# Nanobody mutations at an interface with endoribonuclease YbeY

The covered surface of endoribonuclease YbeY, from the Parcubacteria group, comprised strands bearing polar and hydrophobic side chains and an adjoining helix with several charged residues. All structures and binding effects described here were computed, and none was measured.

Target sequence: MDAAAKRLRISYKKIKDEVLGKEYDLSLAFLSASEMRDVTIRTKNKDKVSNVLSFPLSKTSGEILICRKAAAPFSVGYLFIHGLFHLKGFKHGVRMETQERRILKQFKLRMHEQNSHRN

Starting nanobody sequence: QVQLQESGGGLVQPGSSLRLSCAASGNFGLGAYYHWVRQAPGKGPEWVSSIDGLGGTINYATSVKGRFSISRDNPSKTLYLQMNSLRPEDSAVYYCAASYTRLTAEELLSGGYRGQGTQVTVSS

Structure prediction before any mutation:
Amino acid sequence: MDAAAKRLRISYKKIKDEVLGKEYDLSLAFLSASEMRDVTIRTKNKDKVSNVLSFPLSKTSGEILICRKAAAPFSVGYLFIHGLFHLKGFKHGVRMETQERRILKQFKLRMHEQNSHRN
Amino acid sequence: QVQLQESGGGLVQPGSSLRLSCAASGNFGLGAYYHWVRQAPGKGPEWVSSIDGLGGTINYATSVKGRFSISRDNPSKTLYLQMNSLRPEDSAVYYCAASYTRLTAEELLSGGYRGQGTQVTVSS
């Protein structure tokens, strides 16, 4: 695993630790569009490519799946934070949005990609 | 992304049982399938069994149905293949693999999500 991939995992771990705690066992995977479509059909019974799916696996473990190709206009960082708050038990609404903004600010992340053609 | 490592193979006599284990580096996800695939010398890969992430859907190849049993233990992150009434034609390298979509046995072995395999040899 190269250094860039290692840094990326460490960054996501810090955000996960802040939202869910250090003892939460999170699995994160990045799926192709076809993989995400298949998973969305099988788990949600909807024929579409989700940008993020999150699945609690136990009280202290869960899974987040992200499709980068389906992310725009949202950043991958936002989709990850969004998935974390779903695992924490939040429903869509003002309370969840407030918590998402807090974490985005804390980790200096944007909700939307600044330019879809830049890294 | 999940790393897998198979174990439990060996040399046994016909009619014996073996249990193969597959240790995963991460949680078994709800959206994935977990598989056993085998390959004998000079033959193409053969799909053996699959279990989905929920554990509710299990499928077997006709050649092993009634003799083999797939299972998983989520806390230990381990997939198992219990092999009973072993026959010489079951001799192969056995691989575990993971996928998020339907794949052939060849695709599963060529993908990035299989282990290194464990040898099972059934002979008298």

Numbering ran sequentially along each chain, without an antibody scheme. In the starting design, the binder's CDR1 loop placed N27 against target D25, S27 and L57, L30 against F55 and L57, and Y33 against R42. In CDR3, Y100 spanned the target's strands and helix, and T101 met target D38. Each step tested one mutation on the running best.

## The strand surface and the helix

Step 1, N27F in CDR1, was predicted to weaken binding. The asparagine had hydrogen bonded to target S27 and the backbone of D25. A phenyl ring cannot form such side-chain bonds, a plausible cause, although the variant could not be placed reliably.

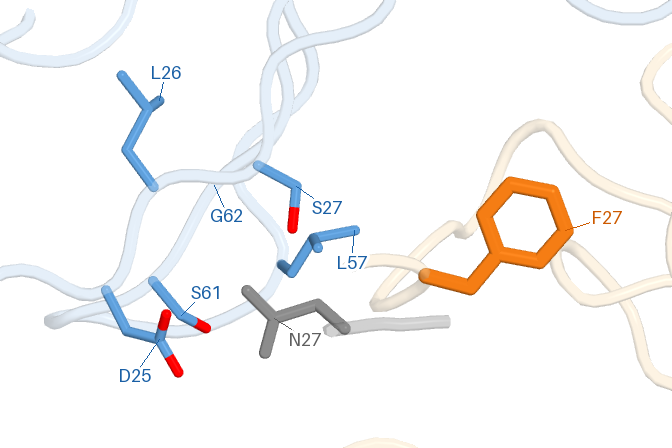
N27F is overlaid on the earlier pose near target D25, S27 and L57, with the old side chain gray, the new one orange and target residues blue. Dashes in these pictures mark polar contacts in a single prediction; only those that persist from model to model count as bonds in the text.

Step 2, T101K in CDR3, strengthened predicted binding and became the running best. Threonine had hydrogen bonded to target D38, whereas lysine bonded to S34 and lay against E35 and D38. Its length and positive charge probably suited this acidic stretch of helix, though no salt bridge appeared.

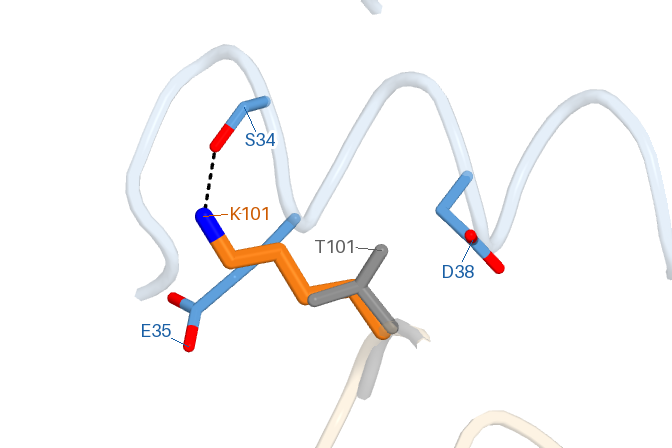
T101K is shown with target S34, E35 and D38.

With L30W in CDR1, step 3 weakened modelled binding. Tryptophan retained leucine's contacts with target F55, L57 and E63 and added a hydrogen bond to the P56 backbone, but binder N27 lost a bond to target S27. The larger ring may have disturbed the loop enough to outweigh its new contact.

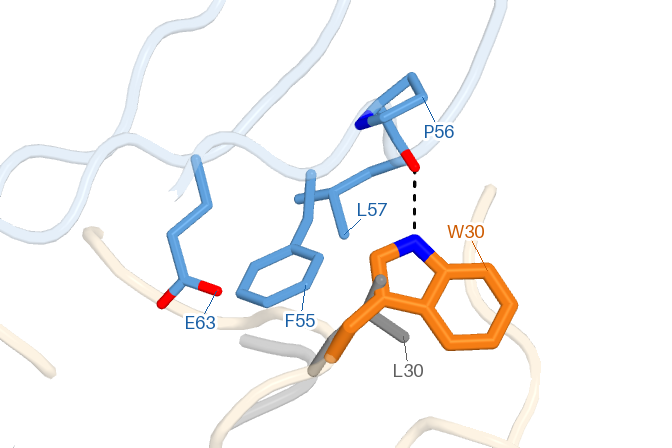
L30W is shown with target F55, P56, L57 and E63.

Step 4 repeated N27F, now alongside K101, and again weaker binding was predicted. In the running best, the asparagine hydrogen bonded to target D25 and S27 and touched L57. The variant had no dependable pose, suggesting that the lysine could not compensate for losing this polar side chain.

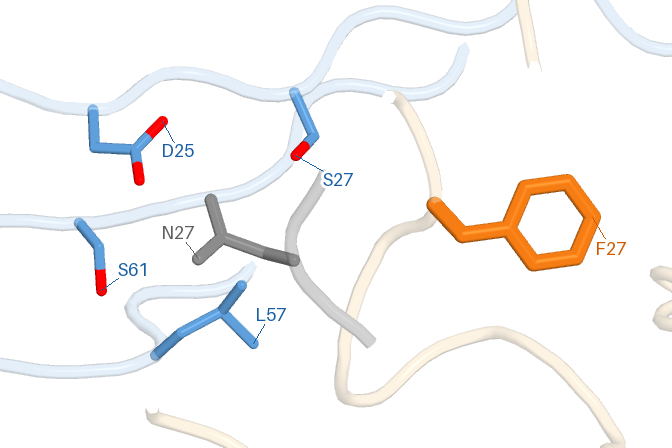
N27F is overlaid on the earlier pose beside target D25, S27, L57 and S61.

K101P, in step 5, was predicted to weaken binding greatly, and its placement was uncertain. Proline lacks the reach and charge that lysine had brought to target S34, E35 and D38, and its ring may also have constrained CDR3 unfavorably.

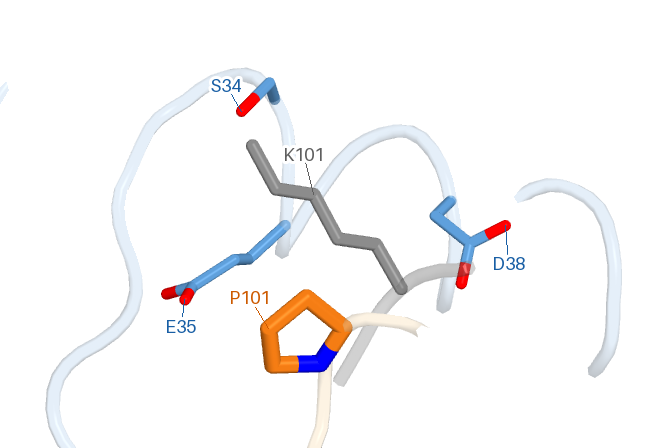
K101P is shown beside target S34, E35 and D38.

Step 6 introduced Y100M in CDR3, which sharply weakened predicted binding. Tyrosine had rested against target L31, E35, V39 and L65, with its backbone bonded to R42. No reliable complex emerged with methionine, whose thin, flexible chain presumably could not replace a broad ring on this largely hydrophobic patch.

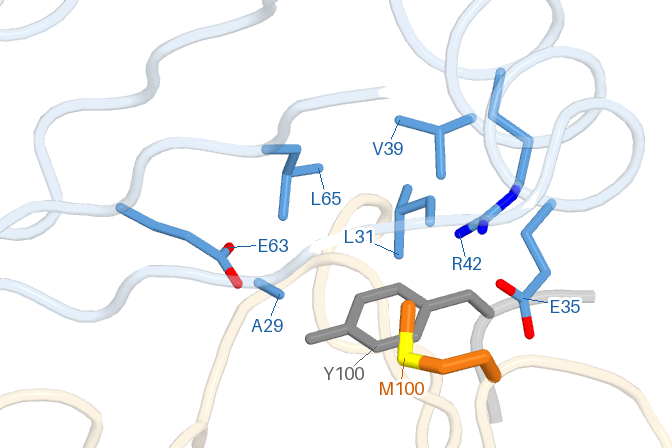
Y100M is shown among target residues including L31, E35, V39, R42 and L65.

At step 7, N27D weakened computed binding substantially and left the pose unresolved. Aspartate resembles asparagine in size, but its side chain cannot donate a hydrogen bond to the target D25 backbone. Its negative charge may also have repelled that acidic residue.

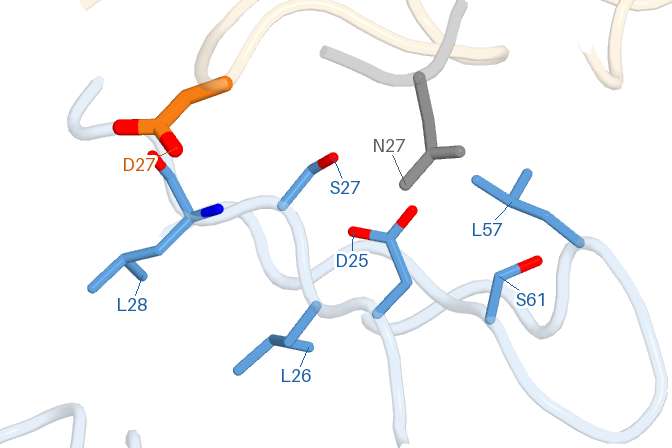
N27D is overlaid on the earlier pose near target D25, S27 and L57.

Step 8, K101D, was also expected to weaken binding greatly. The model gave no trustworthy arrangement, but exchanging lysine for a short acid beside target E35 and D38 probably turned electrostatic attraction into repulsion.

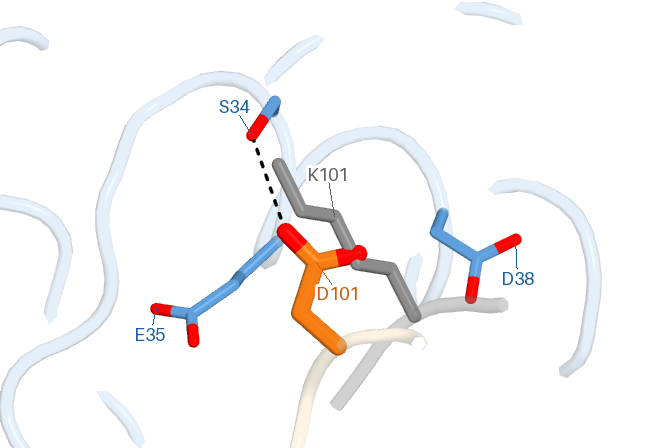
K101D is shown with target S34, E35 and D38.

## Loop positions around target S27, D38 and E63

In step 9, G29M in CDR1 was predicted to strengthen binding greatly, and it joined K101 in the running best. Both glycine and methionine only grazed target E63, so direct contacts did not explain the gain. Nearby, binder N27 settled against target S27, the F28 backbone bonded to that serine, and L30 gained packing with target E63. Binder N27 lost a hydrogen bond to target D25 and its contact with L57, while Y33 lost a bond to target R42. Replacing a flexible glycine may have favored a better-fitting loop shape.

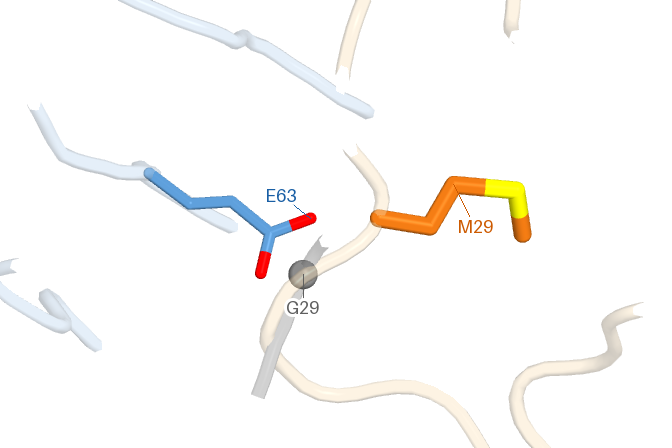
G29M is shown beside target E63.

Step 10, R102N in CDR3, weakened predicted binding. Arginine had made only marginal contact with target D38. Asparagine bonded to that residue through its backbone, but binder Y33 lost its own bond to D38. That exchange, or the removal of positive charge near an acid, could account for the decline.

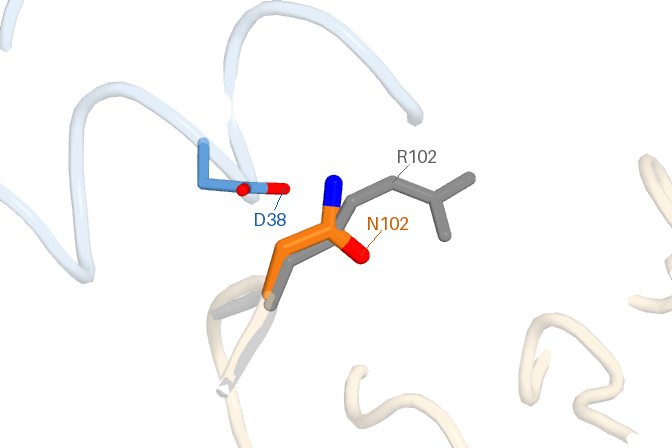
R102N is shown beside target D38.

Much weaker binding was predicted for L30D in step 11, with no credible pose. Leucine had lain against target F55, L57 and E63. Aspartate would bring a charge onto a hydrophobic surface next to a glutamate, probably a poor match on both counts.

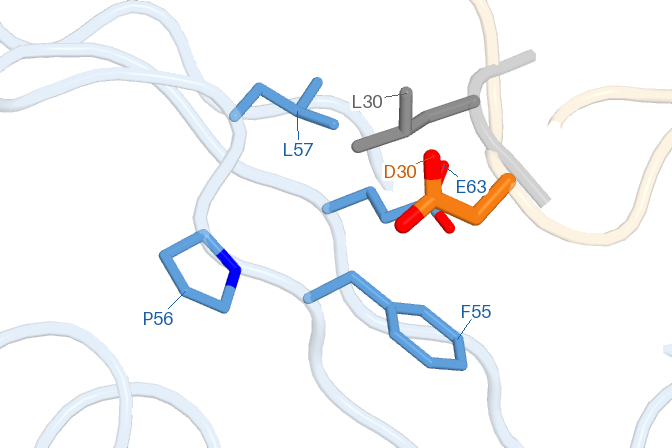
L30D is shown with target F55, P56, L57 and E63.

N27Y, at step 12, greatly weakened modelled binding. Both residues rested against target S27, so the contacts offered little explanation. Together with the phenylalanine and aspartate variants, the result suggested a preference for a small, neutral, polar side chain.

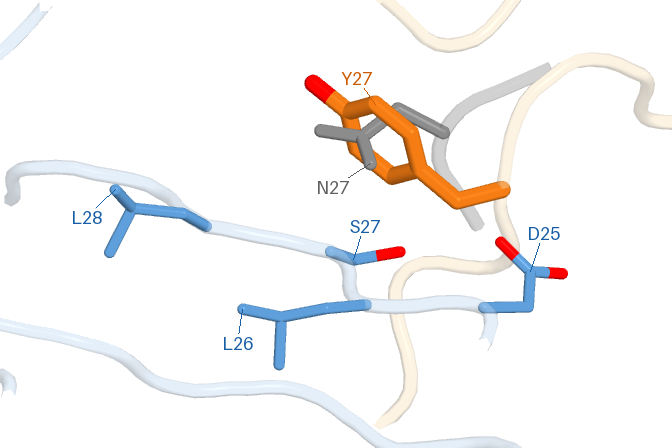
N27Y is shown with target D25, L26, S27 and L28.

Step 13, K101L, was predicted to weaken binding by a large margin. Leucine preserved the packing against target S34, E35 and D38 but lost the hydrogen bond to S34. Covering the helix was apparently insufficient without lysine's charged, hydrogen-bonding tip.

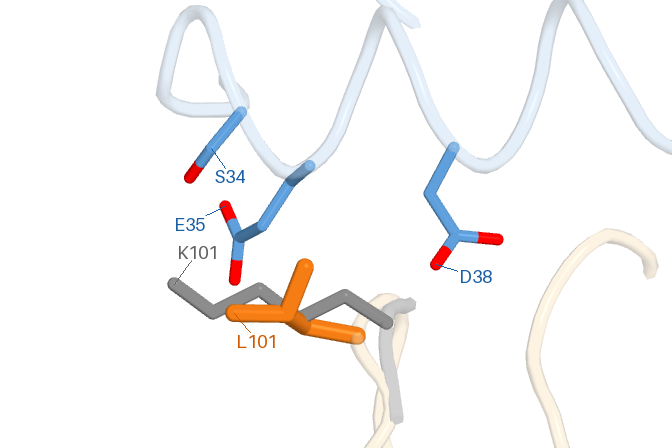
K101L is shown against target S34, E35 and D38.

The reversion K101T in step 14 weakened predicted binding, so lysine stayed. Threonine recovered its hydrogen bond to target D38 but gave up contact with S34. Having a polar bond may explain why it cost less than leucine.

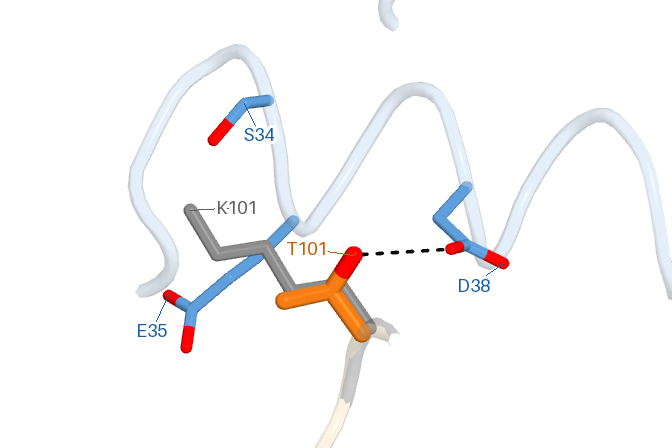
K101T is shown near target S34, E35 and D38.

## CDR1 beside target R42

Step 15, Y33Q, was predicted to strengthen binding and was carried forward with M29 and K101. Tyrosine had touched target D38 and R42 and hydrogen bonded to D38, while glutamine kept only the R42 contact. Elsewhere, binder L30 gained contact with target G62 and the R102 backbone bonded to target D38, but binder D52 lost its packing and salt bridge with R42. The smaller side chain may have let the loops settle better, although these mixed changes gave no clear cause.

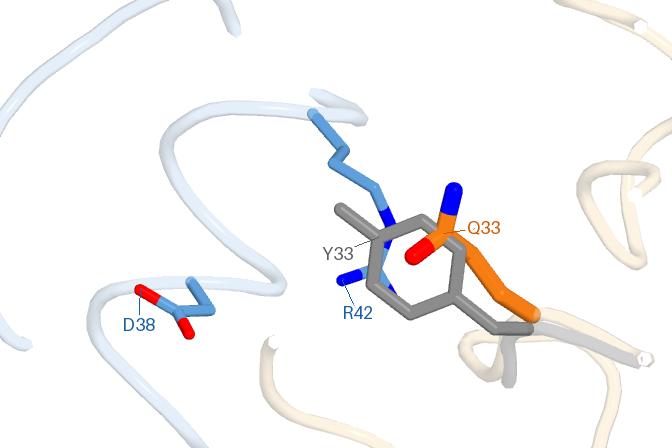
Y33Q is shown with target D38 and R42.

Step 16, Q33D, was predicted to weaken binding greatly. Aspartate stayed against target R42 and added a salt bridge, and binder Y100 gained contact with target E63. However, binder L30 lost its packing with target G62, as did K101 with S34 and D38. The ion pair apparently did not repay those losses, and an acid near target D38 may have carried its own penalty.

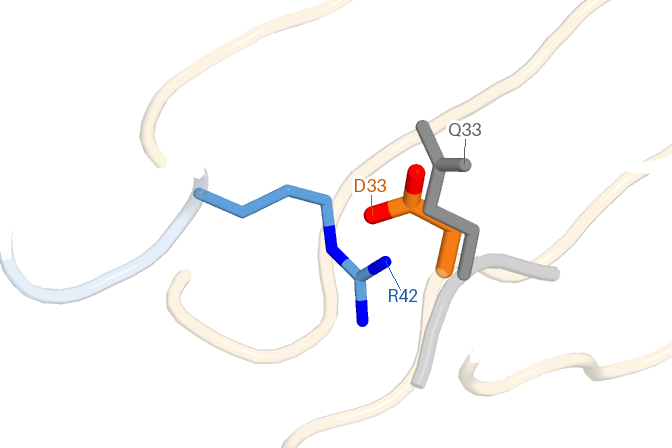
Q33D is shown beside target R42.

## The whole interface

The best design overall came from step 15 and combined G29M, Y33Q and T101K. Its interface was modelled with confidence, and its predicted binding was far stronger than that of the start.

Final nanobody sequence: QVQLQESGGGLVQPGSSLRLSCAASGNFMLGAQYHWVRQAPGKGPEWVSSIDGLGGTINYATSVKGRFSISRDNPSKTLYLQMNSLRPEDSAVYYCAASYKRLTAEELLSGGYRGQGTQVTVSS

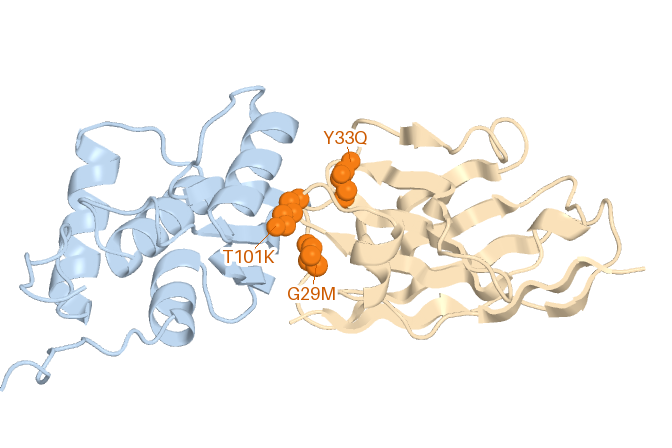
The final complex is shown with the target pale blue, the binder pale orange and the side chains from G29M, Y33Q and T101K as orange spheres.

The predictions favored two hydrophobic anchors on the binder: leucine at position 30 against target F55 and L57, and tyrosine at 100 against target L31, V39 and L65. Around them, they favored a small neutral amide at 27 facing target S27, lysine at 101 along the acidic helix, arginine over asparagine at 102, and neutral glutamine at 33 beside target R42. Methionine was strongly preferred to glycine at 29, possibly through loop shape. Binder L54, N74 and K77 also touched the target, the last in a salt bridge with D25, but were not varied.

The predictions disfavored aromatic rings at binder positions 27 and 30, methionine at 100, proline or leucine at 101, and aspartate at 27, 30, 33 or 101. An added hydrogen bond or salt bridge did not ensure stronger predicted binding when other contacts were lost.